# Designing a minibinder against a SnoaL-like protein

Target, a SnoaL-like protein: MSTARTVTLEELTRALRDAWDADTCAPEDRPAWSPQNPARGQCITTVLVVHDFLGGELVRGEVHVGGQQVDYHWWNRLADGTEIDLTREQFGADELVTGRQMVERPTGPHRVEREYERLSTRVLDRLDAADDPKTR

Starting minibinder: MIEEEILKFLEELEEAVEKDPKSAIEILKEFGKRFSKLKEEVKEVVKSIMENKLFQELVNAAETSKSKGELLRHIRRFRFSMKYPVVIQ

Predicted starting complex, target first:
Amino acid sequence: MSTARTVTLEELTRALRDAWDADTCAPEDRPAWSPQNPARGQCITTVLVVHDFLGGELVRGEVHVGGQQVDYHWWNRLADGTEIDLTREQFGADELVTGRQMVERPTGPHRVEREYERLSTRVLDRLDAADDPKTR
Amino acid sequence: MIEEEILKFLEELEEAVEKDPKSAIEILKEFGKRFSKLKEEVKEVVKSIMENKLFQELVNAAETSKSKGELLRHIRRFRFSMKYPVVIQ
Repeated sequence: MSTARTVTLEELTRALRDAWDADTCAPEDRPAWSPQNPARGQCITTVLVVHDFLGGELVRGEVHVGGQQVDYHWWNRLADGTEIDLTREQFGADELVTGRQMVERPTGPHRVEREYERLSTRVLDRLDAADDPKTR
Repeated sequence: MIEEEILKFLEELEEAVEKDPKSAIEILKEFGKRFSKLKEEVKEVVKSIMENKLFQELVNAAETSKSKGELLRHIRRFRFSMKYPVVIQ
């Protein structure tokens, strides 16, 4: 039966990285996702899962290519001011992230609801499997 | 220990909501009754949980008839915070 286990940020990060797939990224990014850039399109779903574990604030910035905004980027800011950006690696050298705006987490249905639920479920399943006495 | 019993309760709640989301509010009401008759030291742990913001949001979601998916998210968030406390090192 379940008992509490302290998880490091490194363990959570590994569970997230192992769970990322085409069906956990934002719908518009799904065609561009690949195993060679598993973080691509994952920022929105990932910040929601990190927020589940660590709370804090969501941070939004802008992605610019050639001086023109082409997208937004999301990451987490903890209560102590530490910022966590697990998906920054998705961007190539020509993609510049600028700005920062604190954003409240939505309380109702949102555009990436299904993708977030898949990611959340996979992360939990991986943490549960790592906690299984048989595999330890 | 009482933390293990609370985690088991949350797992049961998740399973029950998966089958019938309208069962959540009655199961949550039984939480307070089930644990109110315990030793004084355990009552402090239960009180801390009842005052936890994530637990209160779960209760509110059940009381306001949120969707099944939304209710499961609240249950998972609280269970995550109990089962897998995350530390930064």

All structures and binding effects here came from computation, not experiment.

Trial 1. E70K: a predicted worse binder than the starting design, which served as the template (the best design so far). The mutation reversed a charge in the binder's fifth helix. Neither version docked in a reliable position, so contacts could not explain the decline.

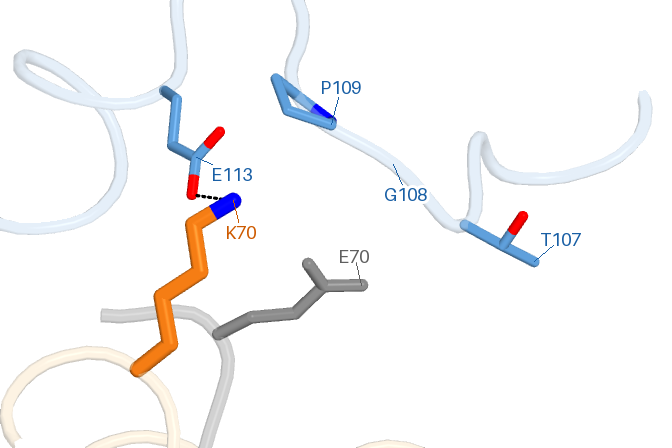
E70K near target Thr107, Pro109 and Glu113, with the old side chain in gray, the new one in orange and target residues in blue. The close-ups each come from a single predicted structure, whose polar contacts are dashed; the text counts only contacts that most of the models share.

Trial 2. For the V86I+I88G variant, modelled binding to the target deteriorated. The mutations enlarged one hydrophobic side chain in the binder's C-terminal loop and removed another. The binding position remained uncertain, and neither could be singled out.

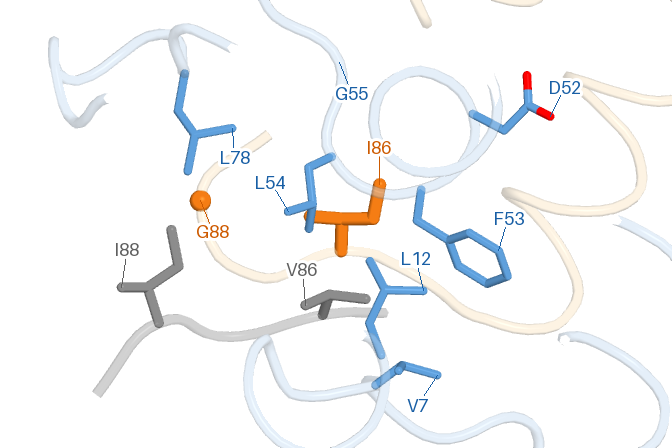
V86I+I88G with target Val7, Phe53, Leu54 and Leu78.

Trial 3. F80L was predicted to outperform the template. The binder now adopted a well-defined position, with its Leu80, in helix 5, resting against target Asp52, Phe53 and Leu124. The smaller leucine may have fitted this largely hydrophobic patch more easily than an aromatic ring. This variant became the template.

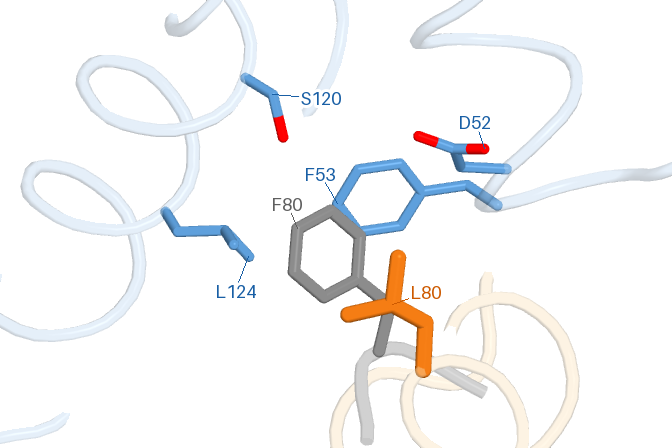
F80L with target Asp52, Phe53, Ser120 and Leu124.

Trial 4. Calculations indicated that R73K+V86I strongly disfavored complex formation. In the template, binder Arg73 lay near the similarly charged target Arg105, while binder Val86 nestled against target Val7, Phe53 and Leu54. The variant had no dependable placement. Lysine kept the positive charge and isoleucine may have crowded a snug site, but their effects were not separated.

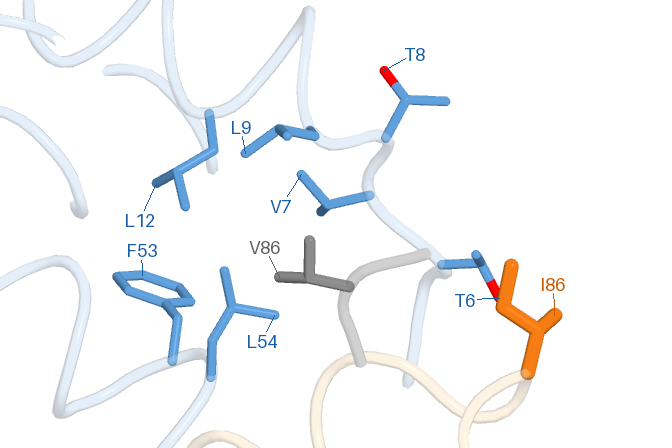
V86I, overlaid on the template's pose, with target Val7, Phe53 and Leu54.

Trial 5. Relative to the template, Y84E sharply lowered predicted affinity. Tyr84, in the binder's C-terminal loop, had lain against target Arg5, Val7, Phe53, Leu124 and Leu127, hydrogen bonding to Asp128 and to the backbone of Leu127 and Asp128. With glutamate, no clear binding position remained. A short, charged side chain was presumably a poor replacement for a ring among hydrophobic neighbors.

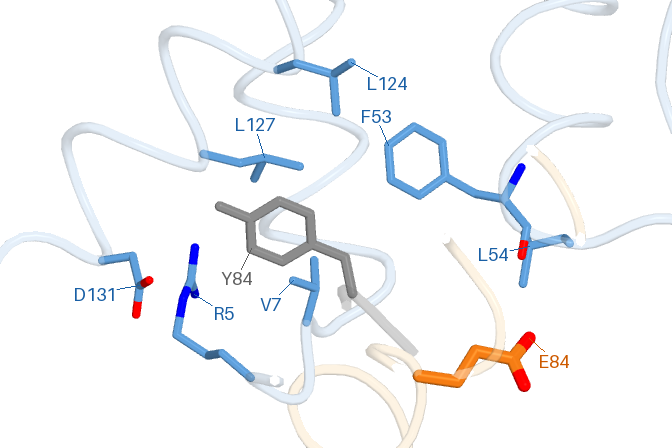
Y84E, overlaid on the template's pose, with target Arg5, Val7, Phe53, Leu124 and Leu127.

Trial 6. E3Q+V87T: a predicted better binder. In the binder's first helix, Glu3 had made no lasting contact, whereas Gln3 touched target Ala4. Binder Thr87 kept valine's contact with target Thr6 and its backbone hydrogen bonds to Val7 and Leu9, but no longer touched Thr8; binder Ile88 also left target Leu9. Threonine, branched like valine, plausibly suited this strand-like pairing, although the contacts did not clearly explain the gain. Both mutations entered the template.

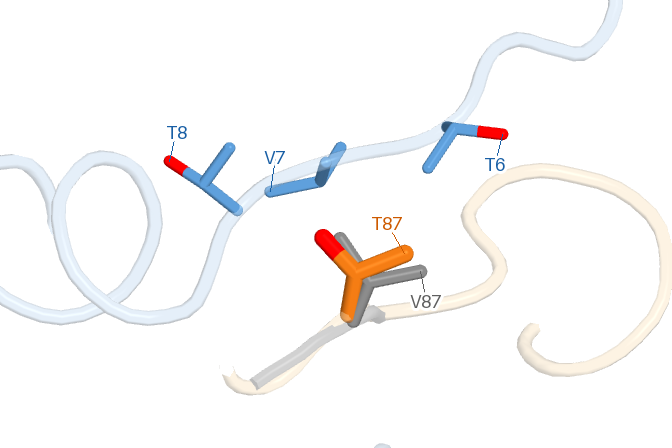
V87T with target Thr6, Val7 and Thr8.

Trial 7. For the R77E+Y84F variant, computed binding deteriorated greatly. Arg77, in binder helix 5, had leaned on target Asp52 and Leu54 and hydrogen bonded to the Phe53 backbone. The variant could not be placed reliably. Glutamate may have been repelled by Asp52, and phenylalanine lacked the hydroxyl that lets tyrosine's side chain hydrogen bond. Either could have been responsible.

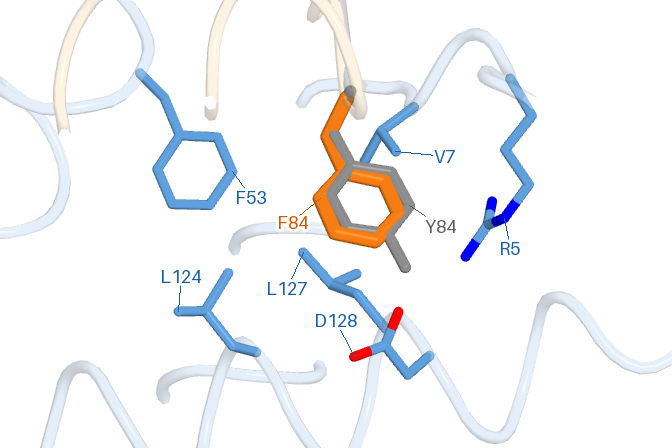
Y84F with target Phe53, Leu124, Leu127 and Asp128.

Trial 8. M82L performed about like the template in the predictions and was not kept. At this position in binder helix 5, methionine and leucine both only grazed target Ala4, so the exchange probably had little interface to affect.

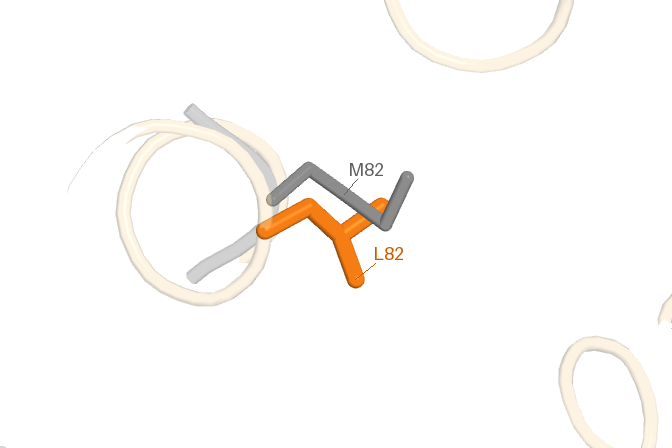
M82L, with no target residue close enough to be drawn.

Trial 9. According to the calculations, E4L+Y84W heavily disfavored the complex. Binder Glu4 had touched target Thr3, and Tyr84 had occupied its site beside target Phe53 and Leu124. The variant lost its defined placement. Tryptophan may have been too bulky or unable to reproduce tyrosine's hydrogen bonds, though E4L could also have contributed.

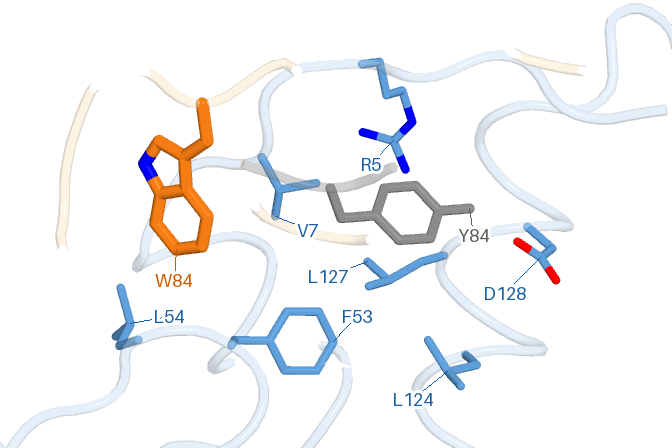
Y84W, overlaid on the template's pose, with target Val7, Phe53, Leu124 and Asp128.

Trial 10. R76N+Y84R brought expected affinity far below the template's. Arg76, in binder helix 5, had contacted target Asp52, hydrogen bonded to Tyr116 and formed a salt bridge with Glu117. The variant docked with no certainty. Asparagine was probably too short for those partners, while arginine at 84 put a charge among hydrophobic residues. Neither was isolated, but the result fitted the emerging preference for Tyr84.

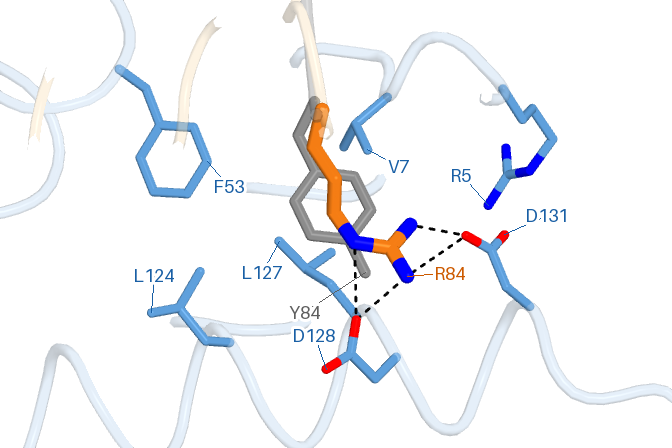
Y84R with target Arg5, Phe53, Leu124, Asp128 and Asp131.

Trial 11. E4D+V86I: a much worse binder by prediction. The mutations shortened the binder side chain touching target Thr3 and enlarged the one against target Val7, Phe53 and Leu54, and no trustworthy placement survived. Every variant containing Ile86 had now fared worse, suggesting little room there, although it never appeared alone.

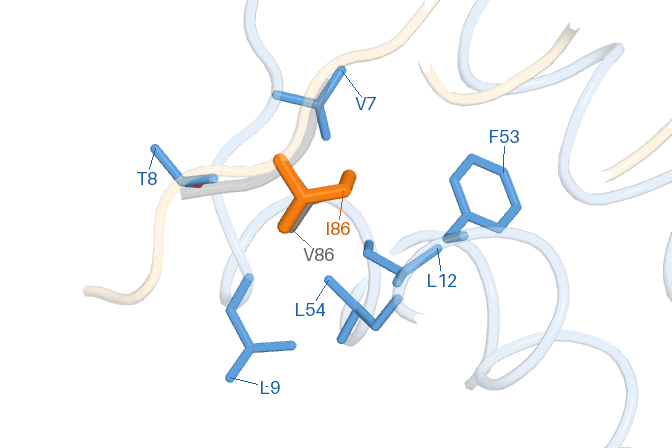
V86I with target Val7, Leu9, Phe53 and Leu54.

Trial 12. For the R77H variant, predicted binding deteriorated. Binder His77 still touched target Asp52, but lacked arginine's contact with Leu54 and its hydrogen bond to the Phe53 backbone. Elsewhere, binder Ile88 regained target Leu9 and binder Pro85 lost target Arg5. In this template, the shorter histidine apparently could not replace what arginine had supplied.

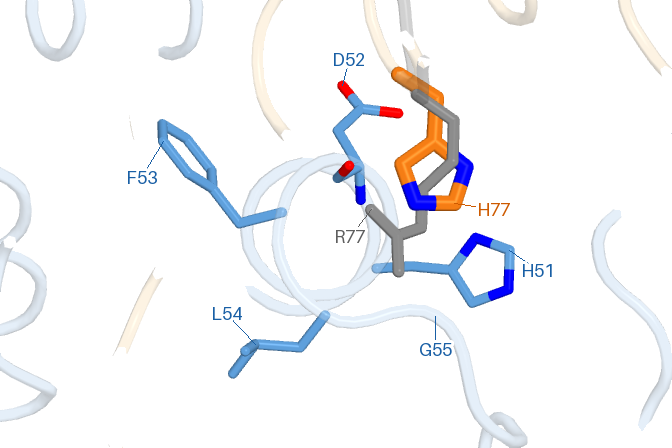
R77H with target Asp52, Phe53, Leu54 and Gly55.

Trial 13. K83V badly underperformed the template in the modelling. Lys83, at the end of binder helix 5, had made a salt bridge with target Asp128 and a backbone hydrogen bond with target Arg5. With valine, the binding position became uncertain. Losing the charge pair was a likely cause, and valine's poor fit to helices may have added to it.

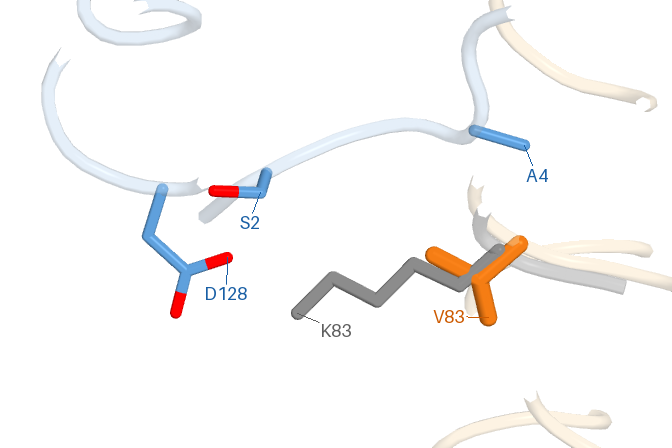
K83V, overlaid on the template's pose, with target Ser2, Ala4 and Asp128.

Trial 14. Calculations indicated that R73Y favored complex formation. Binder Arg73 had hydrogen bonded to the target Pro106 backbone, but pressed against the positively charged Arg105. Tyr73 gave up that bond, stayed against Arg105, and both packed against and hydrogen bonded to target His51. Replacing charge repulsion with a neutral ring probably helped, even though binder Arg77 lost touch with target Asp52 and binder Glu18 approached the like-charged target Glu117. This became the template.

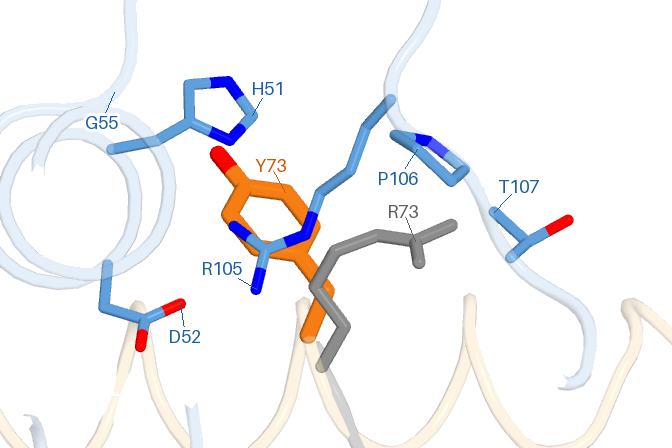
R73Y with target His51, Arg105 and Pro106.

Trial 15. Q3L+R76K kept predicted affinity near the template's level. Binder Leu3 lay against target Thr3 and Ala4, where glutamine had only brushed Ala4. Binder Lys76 traded arginine's salt bridge with target Glu117 for one with Asp52, kept the hydrogen bond to Tyr116 and added one to Ser120. Binder Arg77 regained Asp52, and binder Glu18 moved away from Glu117. These changes brought no clear net benefit, and neither mutation was kept.

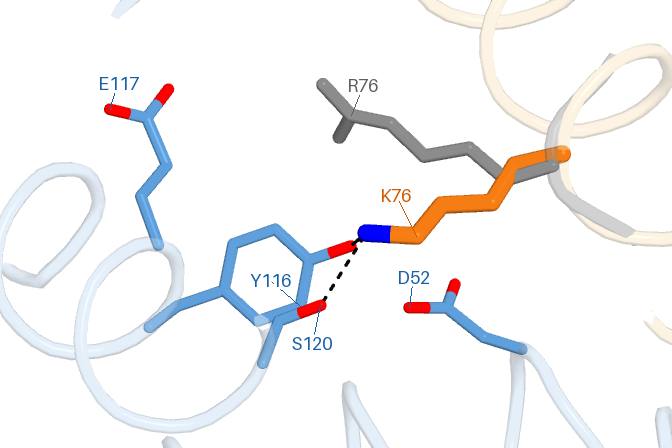
R76K with target Asp52, Tyr116, Glu117 and Ser120.

Trial 16. R76Q+R77H: a predicted better binder. Binder Gln76 rested on target Asp52, giving up arginine's bonds to Tyr116 and Glu117. Binder His77 kept contact with target Leu54 and Gly55, and hydrogen bonded to the backbone of Asp52 instead of Phe53 and Leu54. Binder Pro85 gained target Ala4, and binder Glu18 no longer lay near target Glu117. Since R77H alone had been unfavorable in trial 12, histidine's value probably depended on its neighbors, Gln76 or Tyr73. Both mutations were kept.

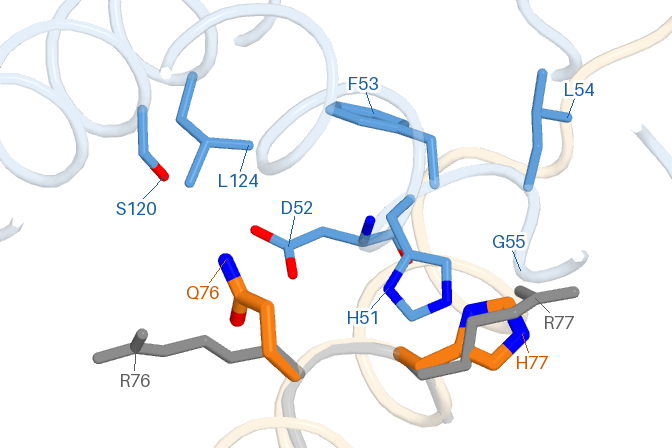
R76Q+R77H with target Asp52, Phe53, Leu54 and Gly55.

The best design overall carried E3Q+R73Y+R76Q+R77H+F80L+V87T. It was predicted to bind far better than the starting design, with a confidently modelled interface.

Final minibinder: MIQEEILKFLEELEEAVEKDPKSAIEILKEFGKRFSKLKEEVKEVVKSIMENKLFQELVNAAETSKSKGELLYHIQHFRLSMKYPVTIQ

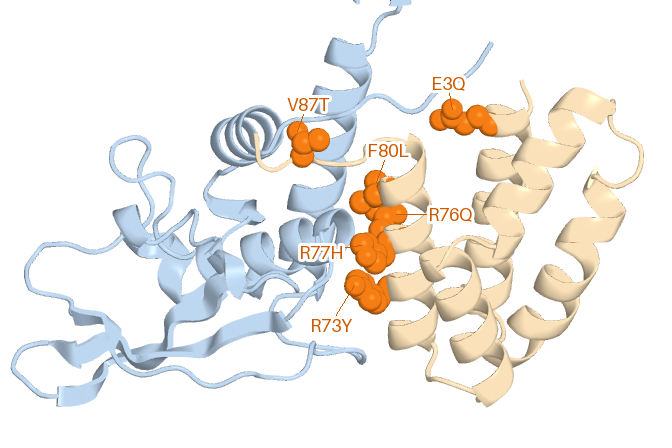
The final complex, with the target in pale blue, the binder in pale orange and side chains that differ from the start as orange spheres.

The predictions favored a binder that laid helix 5 across target residues 51 to 55 and ran its C-terminal loop along the target's N-terminal segment. Along the helix, they favored leucine over phenylalanine at 80, against target Asp52 and Phe53; tyrosine over arginine at 73, beside target His51 and Arg105; and a positive lysine at 83, paired with target Asp128. Gln76 and His77 were favored together, with Tyr73 present, so a salt bridge at 76 appeared dispensable.

In the loop, the predictions favored Tyr84, with a ring for the site around target Val7, Phe53, Leu124 and Leu127 and a hydroxyl for nearby hydrogen bonds. They also favored a compact hydrophobic valine at 86, with backbone bonds from Pro85 and Thr87 to target Val7 and Leu9. Binder Ile88 covered target Leu9 and Leu78, while position 82 accepted either methionine or leucine.

The changes to avoid, by these predictions, were glutamate at 84, valine at 83 and a positive charge at 73. Other replacements of Tyr84, isoleucine at 86 and glutamate at 77 also looked risky, though each was tested only alongside another mutation.